# A minibinder against an archaeal Lrp/AsnC family regulator

The surface covered by the binder centred on a target strand whose backbone was available for pairing. Nearby lay a helical stretch and a patch of aromatic and positively charged side chains. The target was an Lrp/AsnC family transcriptional regulator from a Nitrososphaeria archaeon.

Target sequence: MPVQAYVFIRALKGNANAVLRGVSRIKGVKSARMVTGRYDIVAFIEVESFEEIGKLVASRIHRVRGVQSTETAVVTT

Starting binder, 90 residues: DDELEEIIRREGVVAVIRFRPEGGKLRWRIYFPPGHLAEVDPEEARRALMSFVRGTRRYPGIFEEDEARARRSIEAYVERVRRARAAAAQ

A model of the two together, with the target as the first chain:
Amino acid sequence: MPVQAYVFIRALKGNANAVLRGVSRIKGVKSARMVTGRYDIVAFIEVESFEEIGKLVASRIHRVRGVQSTETAVVTT
Amino acid sequence: DDELEEIIRREGVVAVIRFRPEGGKLRWRIYFPPGHLAEVDPEEARRALMSFVRGTRRYPGIFEEDEARARRSIEAYVERVRRARAAAAQ
Repeated sequence: MPVQAYVFIRALKGNANAVLRGVSRIKGVKSARMVTGRYDIVAFIEVESFEEIGKLVASRIHRVRGVQSTETAVVTT
Repeated sequence: DDELEEIIRREGVVAVIRFRPEGGKLRWRIYFPPGHLAEVDPEEARRALMSFVRGTRRYPGIFEEDEARARRSIEAYVERVRRARAAAAQ
């Protein structure tokens, strides 16, 4: 069964739109949008397993230029 | 308002994993939001969270000490879930 999570992304000042575009292109990111508060972007992700979450976040999301930090909220049943 | 906190409250979030770049690597921590412990399946939670931890080994630049700390935190969390379920069943 696929695994779902919300990834909250803090972007470097002035980079939020570029980060949104970059993150939206990543395989496994089902949607992303701008938010207010402590974070700039929330991405909803879907992957094949819990083991894949770190890969998507570390190898893909954090490689988008302008990403400072992330918090991932993992949803289980 | 903080949308992360709204999702935690609404969606049955088991854990929050924070990643922060530090010295060319990613430092990470697992946090367990309060609430809903008696509703969590402790064995499924343990399996899922340990699977996430194993997955981090495949990424160069992850702090190894964060893994050991996370495993200890996961075991402590599972024990708290078991106690909450036992109390609710009483």

The binder's first strand paired with target Thr70, Thr72 and Val74. Its first helix covered target Tyr6, Phe8, Arg33 and Arg38, while its second lay along the target helix beginning at Phe50. All structures and outcomes here were computed predictions, and none was measured.

1. Tyrosine in place of Phe19, leucine in place of Ala48 and methionine in place of Tyr59 made the binder's predicted hold far weaker than that of the starting design, the first incumbent. Phe19 had rested against target Val57 and His62, Ala48 against Phe50, and Tyr59 against Lys55 and Ala58. The variant could not be placed reliably, so its contacts offered no explanation.

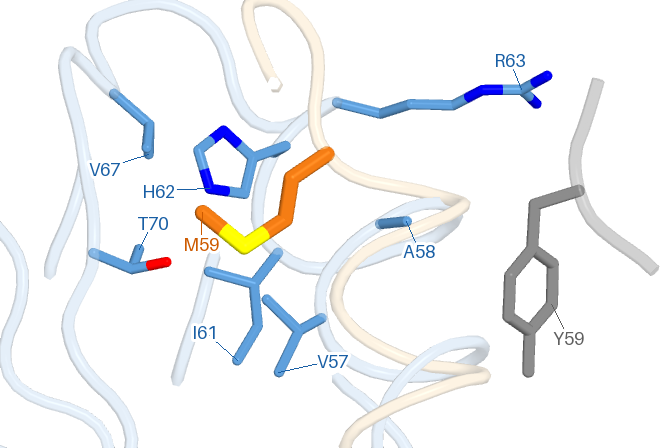
Methionine (orange) in place of Tyr59 (gray), overlaid on the earlier pose, with target residues including Val57, Ala58 and His62 in blue. In every panel, a dashed line is a polar contact in that particular model; only those that persist from model to model count as bonds in the text.

2. Benchmarked against the incumbent, aspartate in place of Glu5 ranked higher for predicted binding and was kept. Both acids formed a salt bridge from the first helix to target Arg38. The shorter side chain may have held that pairing with less freedom, but the contacts did not explain the gain.

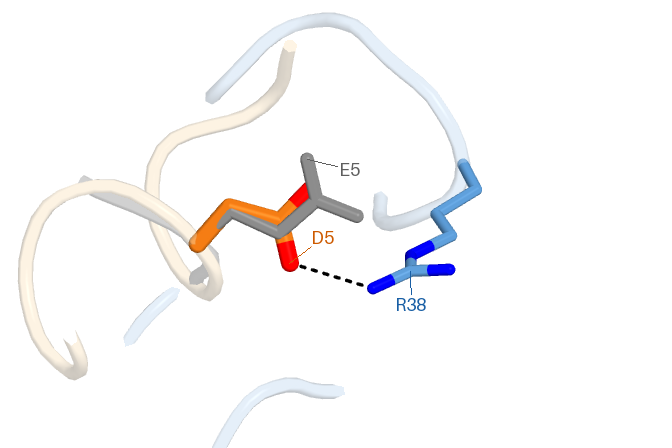
Aspartate in place of Glu5, with target Arg38.

3. The variant with phenylalanine in place of Pro21 and lysine in place of Arg54 was expected to bind far less tightly and was dropped. Pro21, on the first strand, had touched target His62, and Arg54, on the second helix, had formed a salt bridge with target Glu51. Neither new residue kept a lasting contact, so either loss could have mattered.

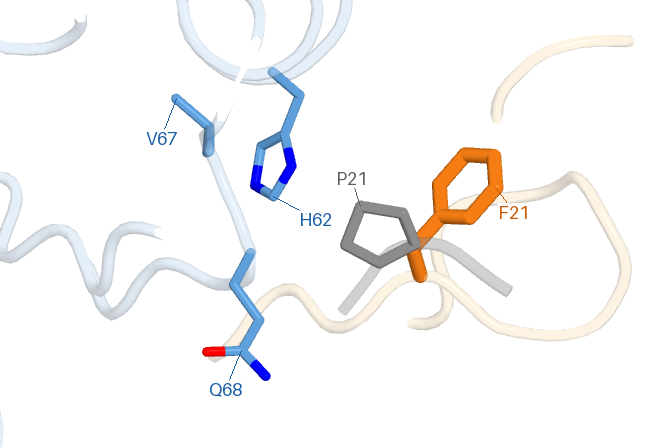
Phenylalanine in place of Pro21, with target His62, Val67 and Gln68.

4. Relative to the incumbent, leucine in place of Phe19 weakened the modelled association and was not kept. Leucine preserved the strand's backbone bond to target Thr70 and the packing against Val57 and His62, and also reached Ala58. Binder Ile62 gained target Ala58, while binder Pro21 lost target His62. The smaller side chain perhaps filled this site less well than the ring.

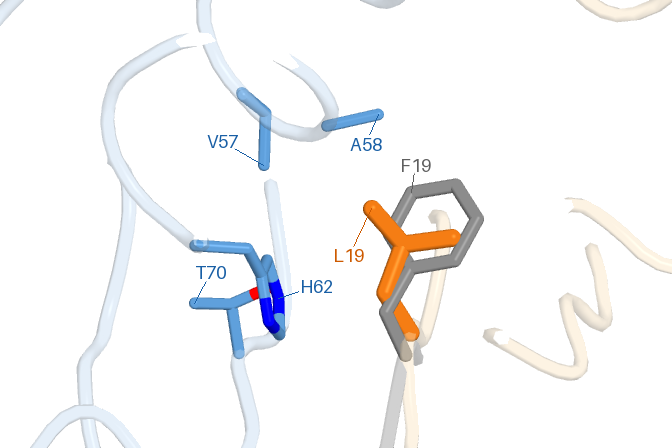
Leucine in place of Phe19, with target Val57, Ala58, His62 and Thr70.

5. Arginine in place of Phe19 and glutamine in place of Tyr31 rendered the binder far less sticky in the prediction, and the incumbent stayed. Arg19 bonded to the backbone of target His62 but gave up Val57 and Thr70, and binder Gly12 and Val14 lost target Thr76. Position 31, on the second strand, only grazed target Glu71 either way. A charge in a largely nonpolar site plausibly disturbed the strand, although arginine was not tested alone.

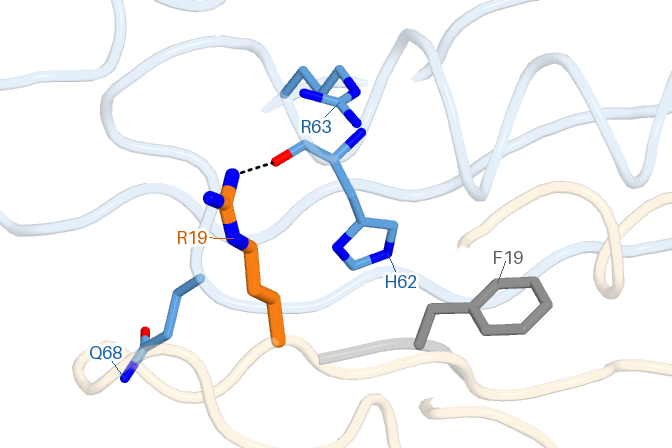
Arginine in place of Phe19, with the old binder overlaid on the new pose near target His62, Arg63 and Gln68.

6. With arginine in place of Gly12, leucine in place of Phe19 and valine in place of Thr56, predicted binding was enhanced, and all three were carried forward. Arg12, in the loop before the first strand, kept a backbone bond to target Thr76 and added a hydrogen bond to the backbone of Thr77. Leu19 exchanged target Val57 for Ala58, while Val56, on the second helix, kept Gly54 but lost Ala58. Binder Glu11 gained target Tyr6 and Val75, and binder Glu44 gained Thr77. Since leucine alone had hurt, the benefit probably depended on its companions.

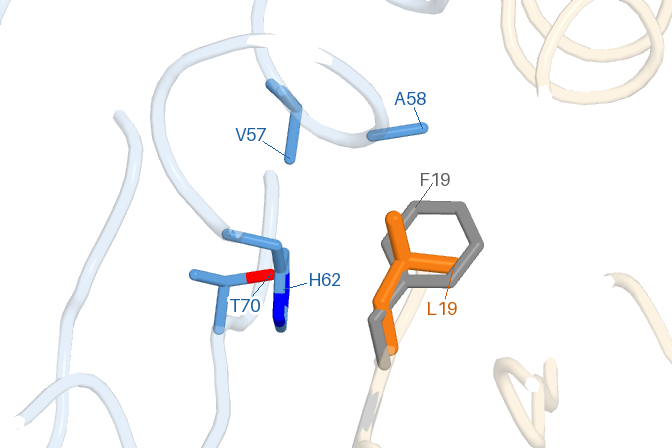
Leucine in place of Phe19, beside target Val57, Ala58, His62 and Thr70.

7. With leucine in place of Glu3, aspartate in place of Gly55 and threonine in place of Val56, the predicted hold was far weaker, and the variant was discarded. Leu3, on the first helix, added packing against target Val42 but sacrificed the salt bridge to Arg33. Asp55 brought a negative charge close to target Glu51, and Thr56 made no stable contact. Both changes in charge were plausible costs.

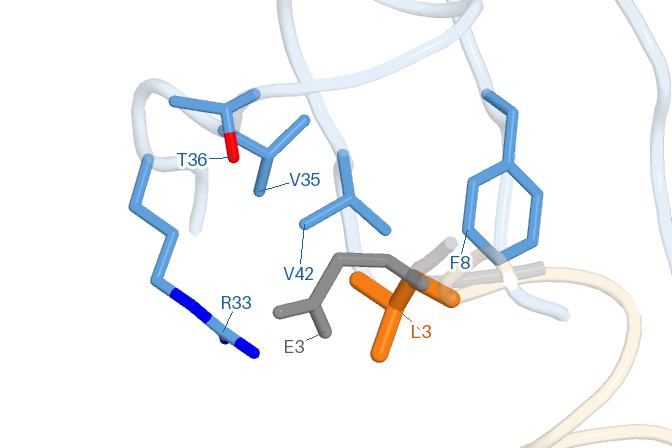
Leucine in place of Glu3, with target Phe8, Arg33, Val35 and Val42.

8. Arginine in place of Glu11 with glycine in place of Pro60 ranked above the incumbent for predicted binding, and both were kept. In the loop, Arg11 retained the contacts with target Tyr6 and Val75 and added a hydrogen bond to Gln4. Gly60, on the second helix, merely brushed target Ala58, which binder Leu19 and Tyr59 no longer packed against. Arginine's reach and multiple hydrogen bond donors may have helped, as may removing a proline from a helix.

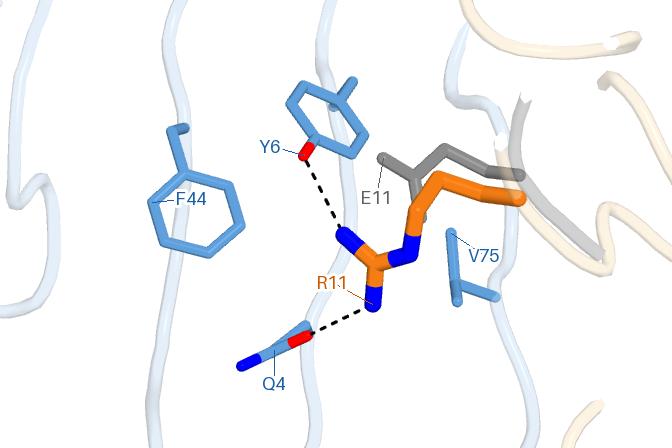
Arginine in place of Glu11, with target Gln4, Tyr6, Phe44 and Val75.

9. The variant with serine in place of Asp1 and lysine in place of Glu39 was expected to bind about as well as the incumbent, which remained. Neither loop position engaged the target consistently before or after, which probably explained the tolerance.

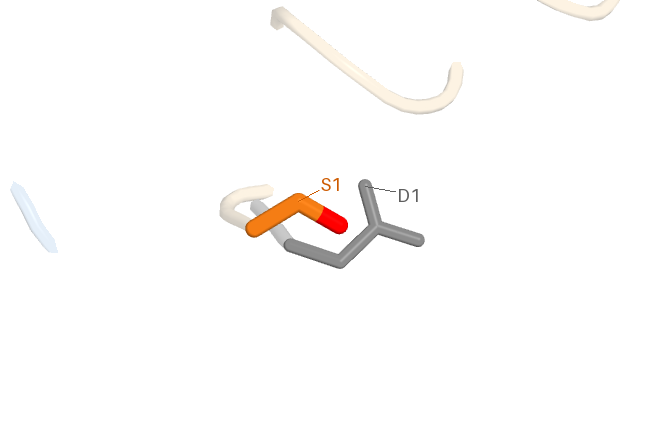
Serine in place of Asp1, with no target residue near enough to be drawn.

10. Asparagine in place of Gly55 and threonine in place of Val56 left the modelled association about the same and were not adopted. Asn55 bonded to the backbone of target Glu51 and lay against Gly54 and Lys55, whereas Thr56 lost most of valine's packing. Contacts elsewhere grew along the second helix and thinned along the first strand, so gains and losses may have cancelled.

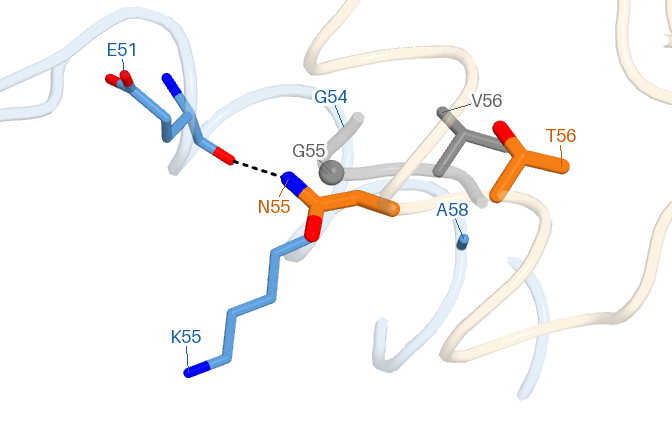
Asparagine in place of Gly55 and threonine in place of Val56, with target Glu51, Gly54, Lys55 and Ala58.

11. Methionine in place of Leu19, isoleucine in place of Arg20 and asparagine in place of Tyr59 left the binder about as sticky in the prediction, so the incumbent stood. Met19 kept the backbone bond to target Thr70 and traded His62 for Val57. Ile20 only skimmed target Ser69, where arginine had packed, and Asn59 still met Lys55. Another nonpolar residue at position 19 thus seemed acceptable in this combination.

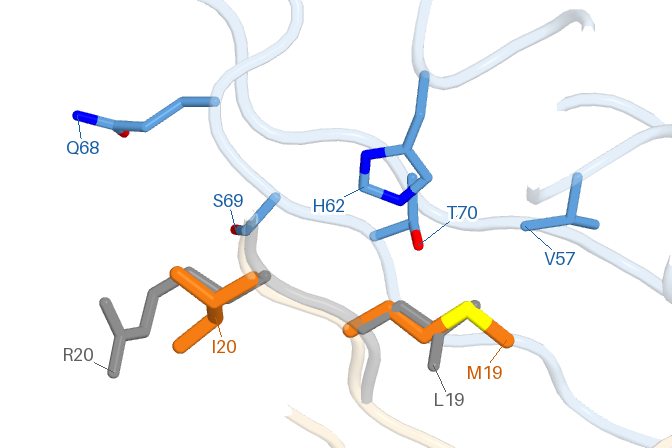
Methionine in place of Leu19 and isoleucine in place of Arg20, with target Val57, His62, Gln68, Ser69 and Thr70.

12. With isoleucine in place of Val16, predicted binding was roughly maintained, and valine stayed. This strand position kept its contact with target Glu71 but lost Ala73. Both side chains are branched and suit strands, and the extra carbon apparently offered nothing.

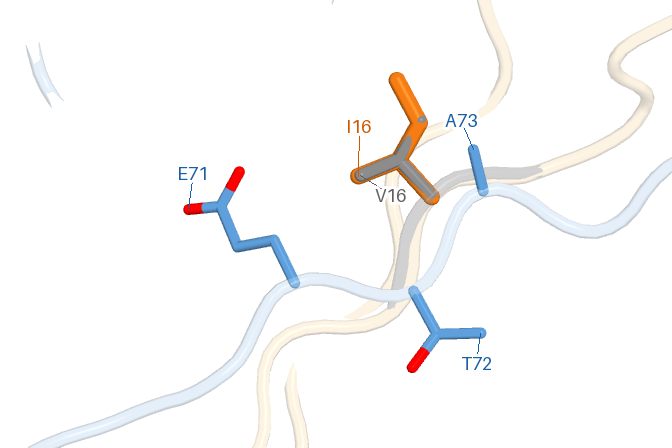
Isoleucine in place of Val16, with target Glu71, Thr72 and Ala73.

13. With glutamate in place of both Leu4 and Arg11, and valine in place of Ala48, the computed hold was far weaker, and none was kept. Glu4, on the first helix, gained a salt bridge to target Arg38 but approached the similarly charged Glu71. Glu11 lacked arginine's bonds to target Gln4 and Tyr6, and binder Arg12 lost its bonds to Thr76 and Thr77. Val48 kept target Phe50 and added Thr76. Repulsion and a loosened loop may have outweighed the new contacts.

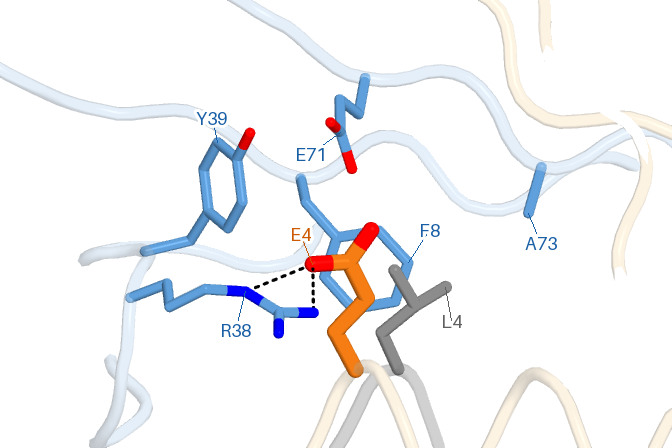
Glutamate in place of Leu4, with target Phe8, Arg38, Tyr39 and Glu71.

14. Lysine in place of Arg11 with tyrosine in place of Ile17 ranked far below the incumbent for predicted binding and was dropped. Lysine retained the charge and packing but lost the hydrogen bonds to target Gln4 and Tyr6. Tyr17 kept the strand's bond to target Thr72 and added contact with Val74. The missing bonds or the bulkier strand residue could have been responsible.

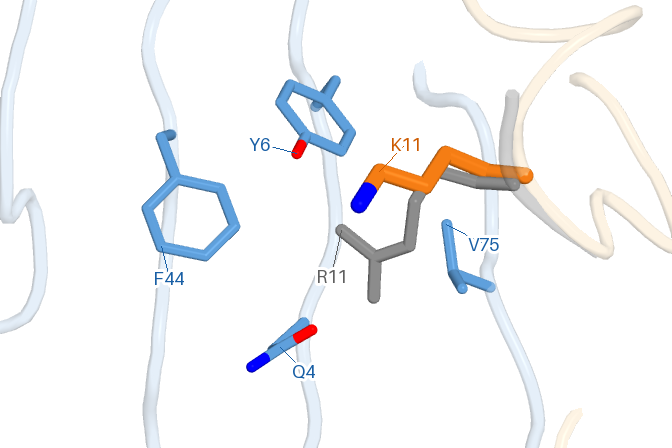
Lysine in place of Arg11, with target Gln4, Tyr6, Phe44 and Val75.

15. The variant with glutamate in place of Arg12, aspartate in place of Val14 and glutamine in place of Arg18 was expected to bind far less tightly and was set aside. Glu12 let go of target Thr76 and Thr77, and binder Arg11 lost Gln4 and Val75. Asp14 gained hydrogen bonds to target Thr76 but stopped packing against Val74, while Gln18 bonded to Glu71. The new polar contacts apparently could not offset those losses.

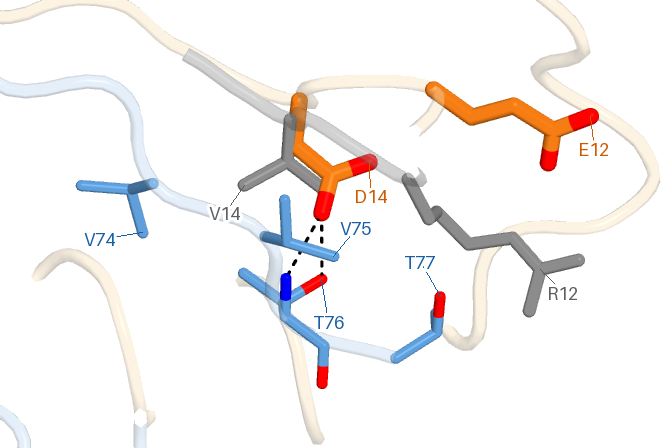
Aspartate in place of Val14 and glutamate in place of Arg12, with target Val74 through Thr77.

16. Methionine in place of Glu3, tyrosine in place of Arg12 and tryptophan in place of Tyr59 weakened the modelled association, leaving the incumbent unchanged. Met3 exchanged the salt bridge with target Arg33 for packing against Val42. Tyr12 gained target Val75 but lost Thr77, and binder Arg11 lost its bond to Gln4. Trp59 still touched target Lys55. Nonpolar contact seemed a poor substitute for these polar links.

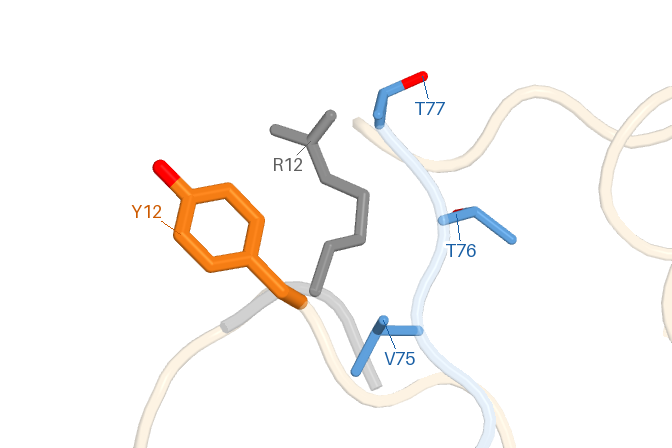
Tyrosine in place of Arg12, with target Val75, Thr76 and Thr77.

17. Asparagine in place of Arg12, threonine in place of Ile17 and glutamine in place of Tyr59 rendered the binder less sticky in the prediction and were not retained. Asn12 bonded to target Thr76 but no longer reached Thr77, and Thr17 kept the backbone bond to Thr72. Gln59 gained target Ala58 and Ser59, while binder Arg58 came near the positive target Lys55. Shorter reach, repulsion or a more polar strand could each have contributed.

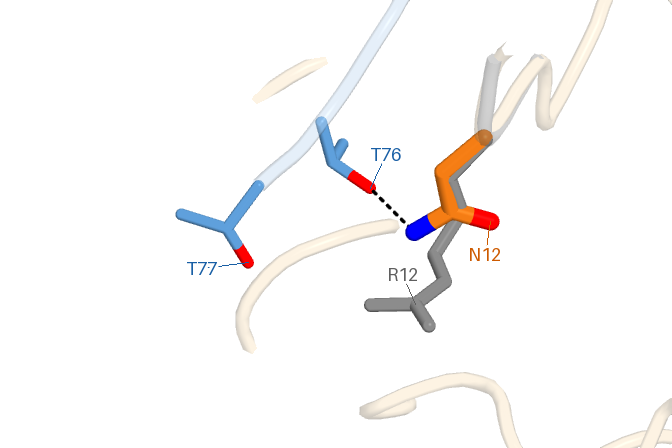
Asparagine in place of Arg12, with target Thr76 and Thr77.

18. With proline in place of Ile7, predicted binding was reduced, and isoleucine stayed. The position lost its packing against target Tyr6 and Phe8, binder Leu4 lost Tyr39, and binder Arg11 lost Tyr6. Proline cannot donate a backbone hydrogen bond, so it probably distorted the first helix as well as removing a nonpolar contact.

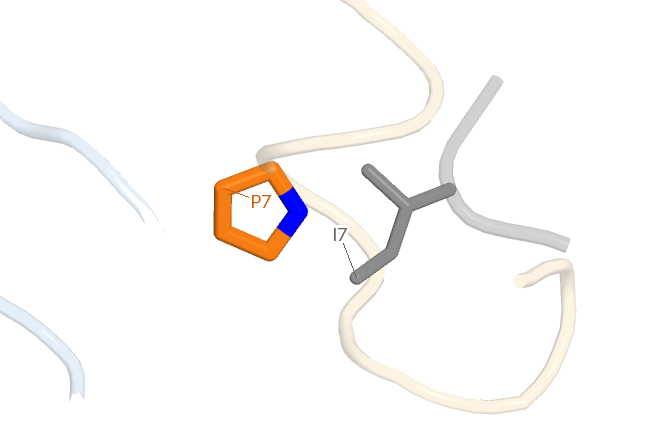
Proline in place of Ile7, with the old binder overlaid on the new pose and no target residue near enough to be drawn.

The best design came from trial 8 and ranked far above the start for predicted binding, with a confidently modelled interface. It carried Asp5, Arg11, Arg12, Leu19, Val56 and Gly60.

Final sequence: DDELDEIIRRRRVVAVIRLRPEGGKLRWRIYFPPGHLAEVDPEEARRALMSFVRGVRRYGGIFEEDEARARRSIEAYVERVRRARAAAAQ

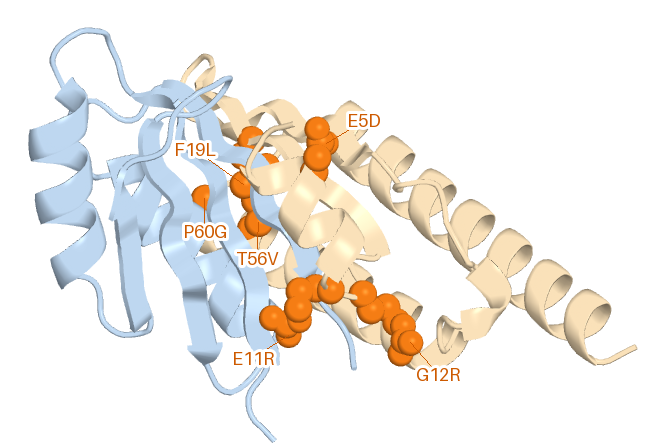
The final complex, with the target pale blue, the binder pale orange and the side chains that differ from the start as orange spheres.

The predictions favored a binder strand, Val14 to Leu19, paired with target Thr70 to Val74, with a nonpolar residue at position 19 facing the target helix. In the preceding loop they favored arginines at 11 and 12, reaching target Gln4, Tyr6 and Thr77. The preferred first helix offered acids at 2, 3 and 5 to target Arg33 and Arg38, and nonpolar Leu4 and Ile7 to the aromatic patch. The second helix contributed Phe52 against target Ile53 and Arg54 opposite Glu51. Designs fared worse with proline at 7, arginine at 19, acids near target Glu51 or Glu71, or fewer loop hydrogen bonds, although most of these lessons rested on combined replacements.